# Reading an antibody interface with acyl carrier protein

The target, an acyl carrier protein from Enterobacteriaceae: MNNEEALSVIKNIIFEVNGTPVNDINPNDSLITKLAMDSVELIEFLIRLEEFGVKISESQLTDALTVERISQMIVK

The starting binder, an antibody Fv: VH: EVQLVESGGGLVQPGGSLRLSCAASGFNLYYNIIHWVRQAPGKGLEWVASIIRLLGLSYYADSVKGRFTISADTSKNTAYLQMNSLRAEDTAVYYCAREVYKTGRDKYRKLDYWGQGTLVTVSS VL: DIQMTQSPSSLSASVGDRVTITCRASQDIGNNLAWYQQKPGKAPKLLIYSATILQSGVPSRFSGSRSGTDFTLTISSLQPEDFATYYCQQFGSGNIPATFGQGTKVEIK

Binder residues carry H: for the heavy chain or L: for the light chain, and target residues have no prefix. Numbering runs sequentially along each chain, without an antibody numbering scheme. All structures and binding effects here are computed, not measured, and may be mistaken.

The site is mostly helical. Its hydrophobic surface, formed by V17, V40, L42, I43, L46, I47 and L61, lies among the acidic residues D38, E41, E44, E50 and E58.

In the starting design, CDR-H1 and CDR-H2 gather around I43, while H:R53 forms a salt bridge with E58. CDR-H3 covers V40 and reaches V17, and CDR-L3 meets D38 and S39. Each candidate is built on the best design so far, called the working design, and compared with it.

## The heavy-chain loops around V40 and I43

Suppose we introduce H:Y59L/H:G104I. What happens to binding? Predicted binding decreases sharply.

In the starting design, H:Y59 of CDR-H2 hydrogen-bonds to S39, and H:G104 of CDR-H3 makes a backbone-to-backbone hydrogen bond with V17. Leucine has no hydroxyl to offer, and isoleucine may restrict a loop shape that glycine allows. The candidate cannot be placed reliably on the target, so its new contacts are unknown, and either replacement could be responsible.

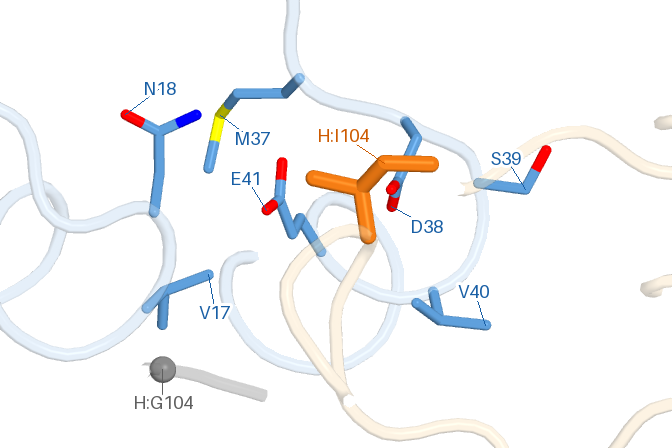
H:G104I laid onto the earlier design's pose near V17, D38 and V40, with the old side chain gray, the new one orange and target residues blue. These views use one predicted model apiece and draw its polar contacts as dashes; a bond that most other predictions lack is treated as absent in the text.

What is the expected effect of H:Y101F? It is expected to enhance binding greatly.

This CDR-H3 ring rests against V40 and I43 both before and after losing its hydroxyl. Phenylalanine plausibly suits these hydrocarbon neighbours because it has no polar group to pull out of water. Elsewhere, H:K107 loses its salt bridges to D38 and E41, so the contacts alone do not explain the gain. This candidate becomes the working design.

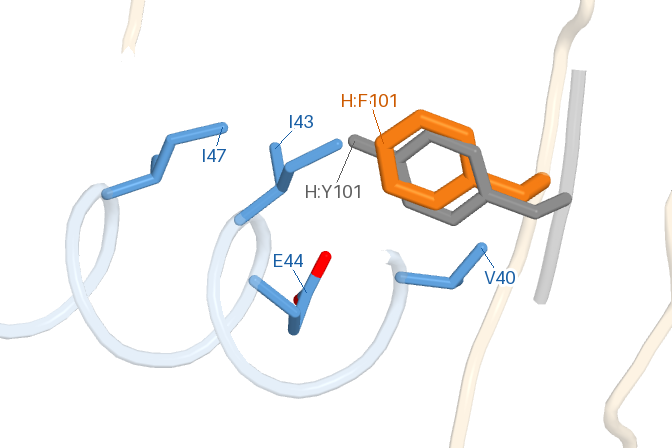
H:Y101F beside target residues V40, I43, E44 and I47.

Gain, loss or no change from H:L55I? A predicted loss.

In CDR-H2, the leucine lies against S39, L42, I43 and L61, whereas isoleucine keeps only L61. The two are similarly hydrophobic, but isoleucine branches closer to the backbone, which probably fits this surface less well. H:L55 stays.

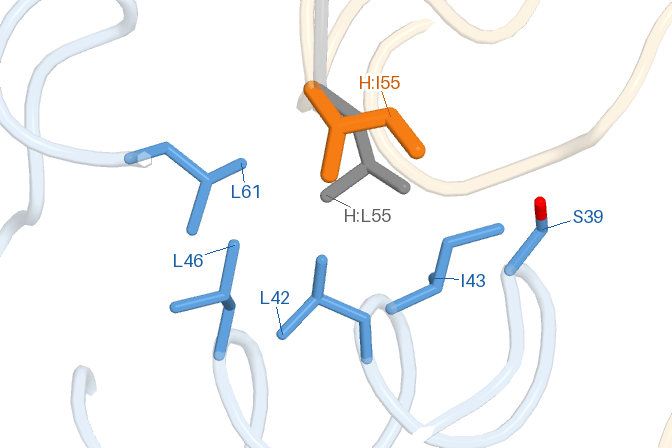
H:L55I with target residues S39, L42, I43, L46 and L61.

Does H:G56K make a better binder, a worse one or an equivalent one? A far worse one, by prediction.

This CDR-H2 glycine only grazes E58, and a lysine might seem well placed to pair with that acid. Yet no dependable bound arrangement emerges. The loop may need glycine's flexibility or small size, so the working design keeps it.

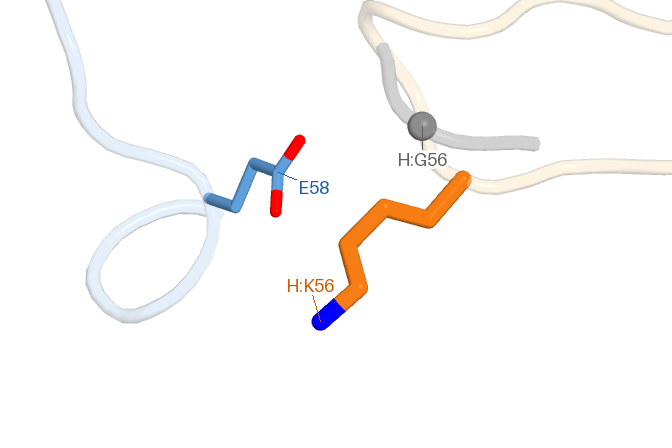
H:G56K near target residue E58.

Is H:K107R a good idea or a bad idea for binding? A good one by the prediction: computed affinity rises.

The working design's lysine, in CDR-H3, has no lasting partner on the target. Arginine forms salt bridges with D38 and E41, restoring the pairings lost earlier. Its longer reach and broad guanidinium group probably span the two acids more easily. H:K107R is carried forward alongside H:Y101F.

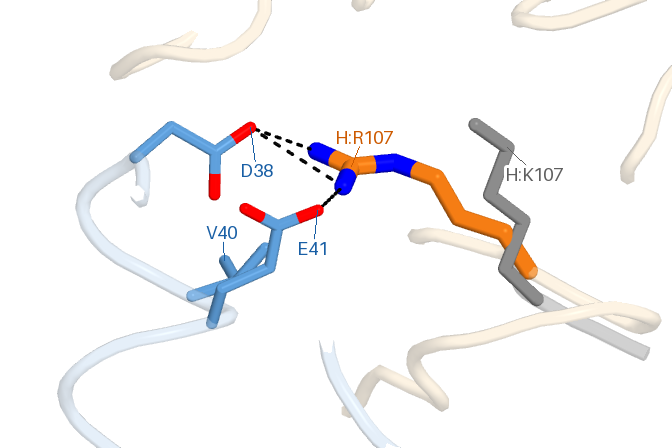
H:K107R with target residues D38, V40 and E41.

## CDR-L3 and CDR-H1 at the edges of the site

If we introduce L:G94D, what happens to binding? Modelled binding falls steeply.

This CDR-L3 glycine brushes D38 and S39. Aspartate would add bulk and negative charge close to D38, so repulsion or crowding is a reasonable guess, although the candidate yields no trustworthy complex to inspect. The glycine stays.

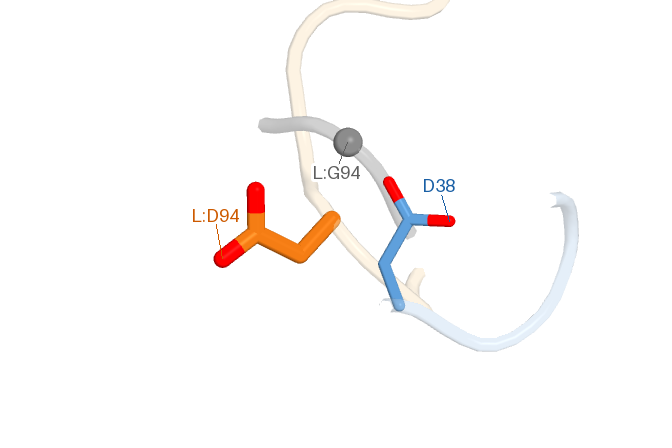
L:G94D near target residue D38.

Briefly, what should we expect from H:Y30E/H:F101Y? The pair is expected to diminish binding greatly.

In CDR-H1, H:Y30 hardly reaches the target's K55, while glutamate forms a salt bridge with it. At H:101, tyrosine keeps the contacts with V40 and I43 but brings back the hydroxyl. Since removing that hydroxyl alone gives a large predicted gain, its return is the likelier cause, and the new salt bridge does not compensate. Neither replacement is kept.

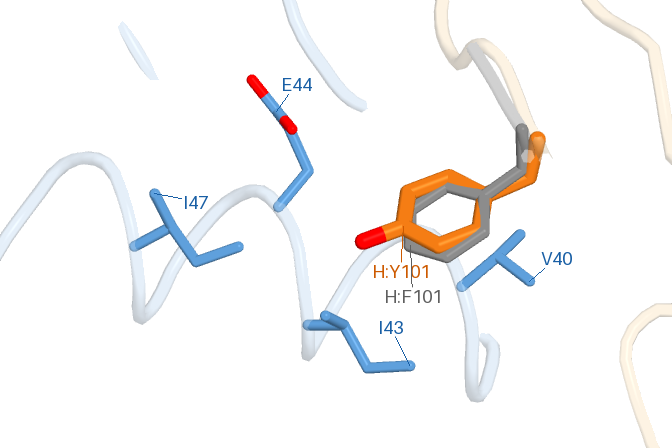
H:F101Y beside target residues V40, I43, E44 and I47.

## The hydrophobic surface from V17 to L61

Would H:I33P/H:T103V bring a gain, a loss or no change? A predicted gain.

Proline in CDR-H1 sits against I43, as isoleucine does. Valine in CDR-H3 keeps threonine's neighbours, V17, V40, E41 and E44, while exchanging a hydroxyl for a methyl group. That may suit the two target valines, and proline may steady its loop, but the effects cannot be separated. Although H:Y59 and L:N95 each lose a hydrogen bond to S39, both replacements join the working design.

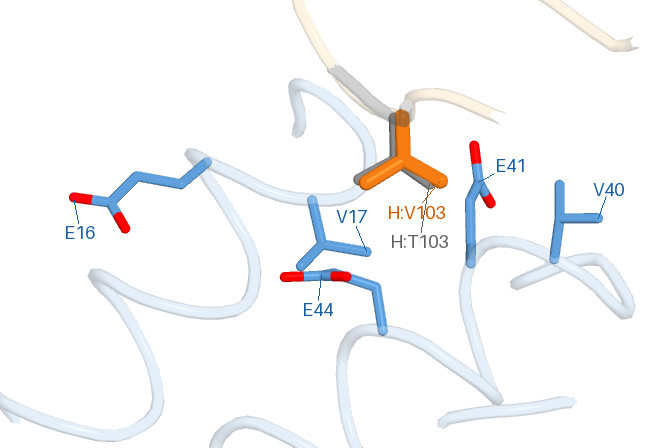
H:T103V among target residues E16, V17, V40, E41 and E44.

How would you rate H:L55I/L:N95S: better, worse or equivalent? It is modelled as a worse binder.

In CDR-L3, serine turns asparagine's glancing contact with S39 into a hydrogen bond to its backbone. Isoleucine at H:55 keeps S39, L42 and L61 but gives up I43 and L46. Because H:L55I is also unfavorable alone, the lost packing probably explains the result. The working design is unchanged.

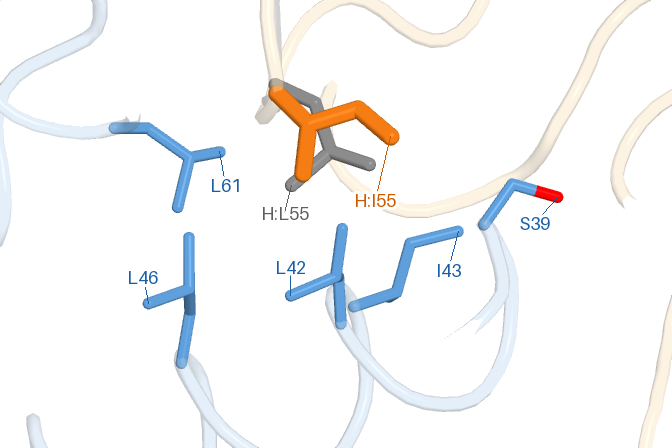
H:L55I facing target residues S39, L42, I43, L46 and L61.

And H:P33K/H:V103T, good idea or bad? Bad, as computed: predicted binding drops a long way.

Proline's packing against I43 gives way to a lysine that only skims S39, V40 and I43, probably leaving a charge unpaired beside hydrophobic surface. Threonine keeps valine's neighbours and adds a hydrogen bond to the V17 backbone. The lysine is the natural suspect, though it is not tested alone. Both replacements are dropped.

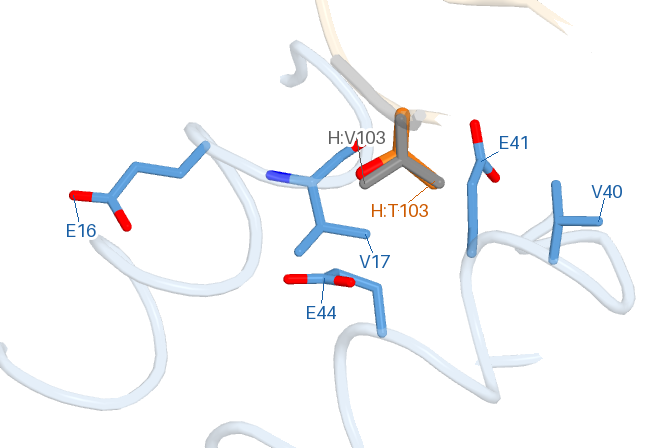
H:V103T among target residues E16, V17, V40, E41 and E44.

Say we introduce H:F101L. What happens to binding? It is predicted to decrease markedly.

Leucine still touches V40 and I43, and H:L54 even gains a contact with I47, so the list of partners does not explain the loss. Taken with the tyrosine results, it suggests that this position prefers a broad, flat ring without a hydroxyl. H:F101 stays.

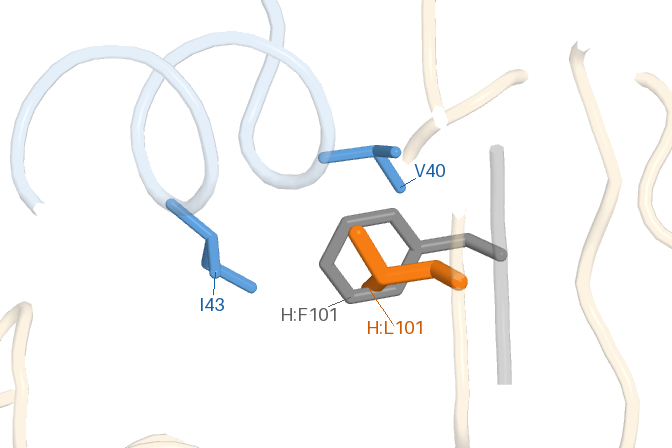
H:F101L beside target residues V40 and I43.

## The V17 backbone and the loops flanking I43

What is the short answer on H:L54K/H:G104L? It is expected to weaken binding substantially.

In CDR-H2, H:L54 lies against I43 and L46. Lysine keeps L46 and gains a salt bridge with E50, but loses I43. Leucine at H:104 trades glycine's backbone hydrogen bond with V17 for contacts with E16, N18 and G19. These new contacts appear to be poor substitutes, though the cost cannot be divided between the replacements. Neither is kept.

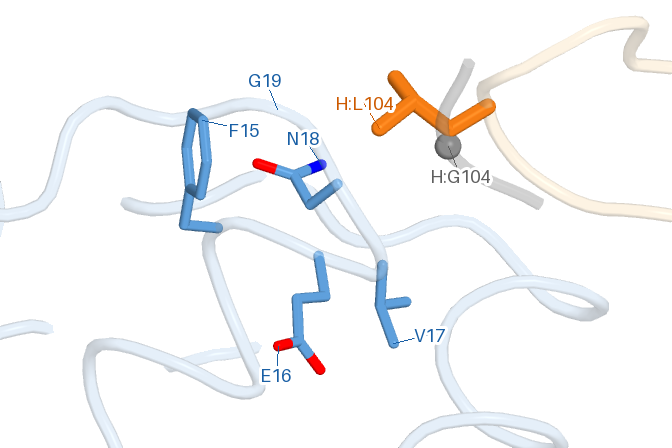
H:G104L along target residues F15 to G19.

Gain, loss or no change from H:Y31N/H:G104L? A large predicted loss.

The CDR-H1 tyrosine leans on I47, whereas the smaller, polar asparagine scarcely meets I43 and I47. Leucine at H:104 touches E16, V17 and G19, but the backbone hydrogen bond is again missing. The repetition suggests that glycine matters, although a second replacement accompanies its removal each time. The working design stands.

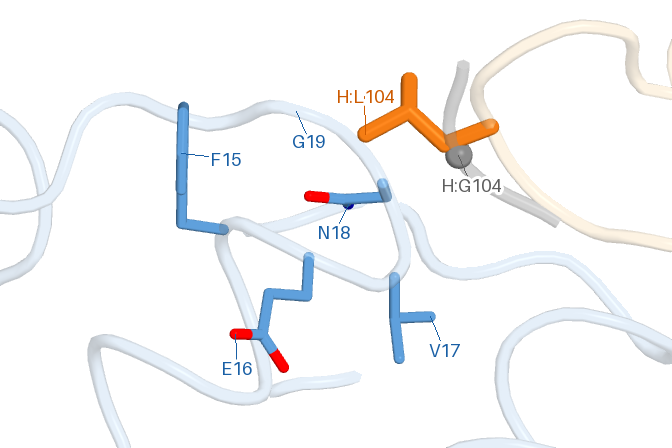
H:G104L with target residues F15, E16, V17, N18 and G19.

Is H:L55R/L:G94S a better, worse or equivalent binder? Much worse, according to the prediction.

Arginine retains L42, I43 and L61 but loses leucine's contacts with S39 and L46, and it brings a charge into hydrophobic surroundings. Serine at L:94 loses even glycine's faint contact with D38 and S39. Either change could be costly, and both are set aside.

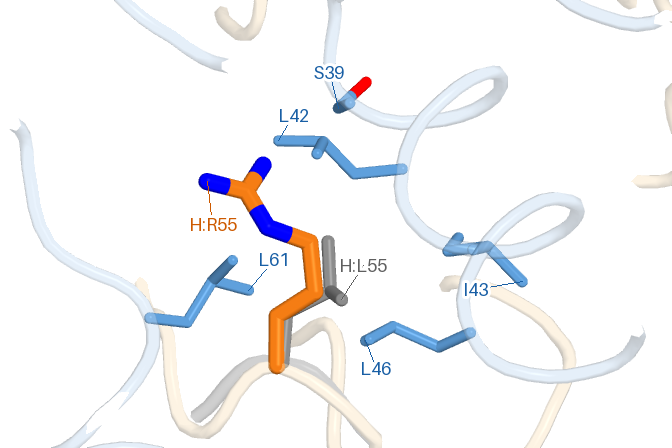
H:L55R with target residues S39, L42, I43, L46 and L61.

What about H:P33A/L:S93N, good idea or bad? Bad on the calculation, as modelled affinity drops.

Alanine no longer reaches I43 as proline does. In CDR-L3, neither serine nor asparagine at L:93 holds a contact with the target. Lost packing at H:33 is the simplest reading, though an indirect light-chain effect remains possible. Neither replacement is carried forward.

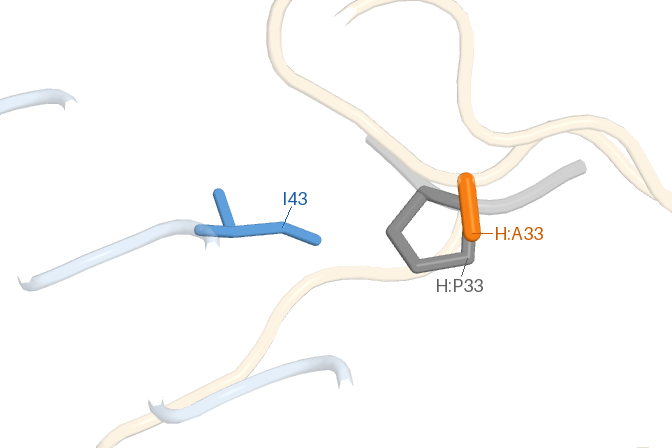
H:P33A near target residue I43.

## The whole interface

The best design overall carries H:I33P/H:Y101F/H:T103V/H:K107R. It has a confidently modelled interface and is predicted to bind far better than the starting design.

Its sequence: VH: EVQLVESGGGLVQPGGSLRLSCAASGFNLYYNPIHWVRQAPGKGLEWVASIIRLLGLSYYADSVKGRFTISADTSKNTAYLQMNSLRAEDTAVYYCAREVFKVGRDRYRKLDYWGQGTLVTVSS VL: DIQMTQSPSSLSASVGDRVTITCRASQDIGNNLAWYQQKPGKAPKLLIYSATILQSGVPSRFSGSRSGTDFTLTISSLQPEDFATYYCQQFGSGNIPATFGQGTKVEIK

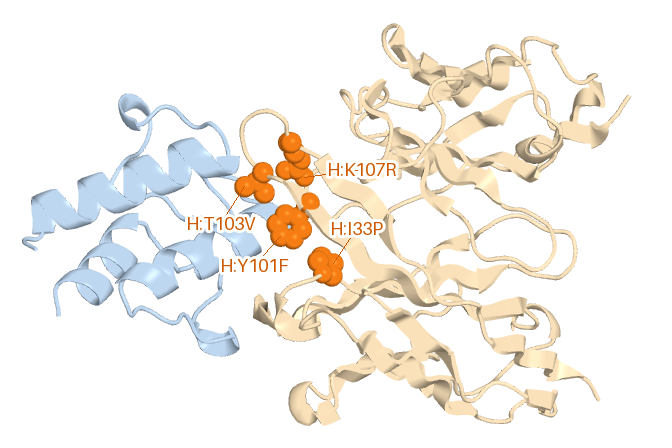
The whole final complex, with the target pale blue, the binder pale orange and the side chains that differ from the start as orange spheres.

So what does this target want from a binder? The predictions favor a closely fitted hydrophobic centre: phenylalanine at H:101 over V40 and I43, and leucine at H:55 reaching from I43 to L61. H:Y31, H:I52 and H:L54 complete that cover, and proline at H:33 with valine at H:103 is favored as a pair. Positive charge suits places where it meets the surrounding acids, with arginine at H:107 bridging D38 and E41 and H:R53 pairing with E58.

The predictions also favor keeping glycine at H:56, L:94 and, less certainly, H:104. They argue against tyrosine or leucine at H:101, isoleucine at H:55 and an acid beside D38, and probably against charges at H:33, H:54 and H:55. In these models, a new salt bridge or hydrogen bond does not rescue a candidate that also disturbs the hydrophobic centre.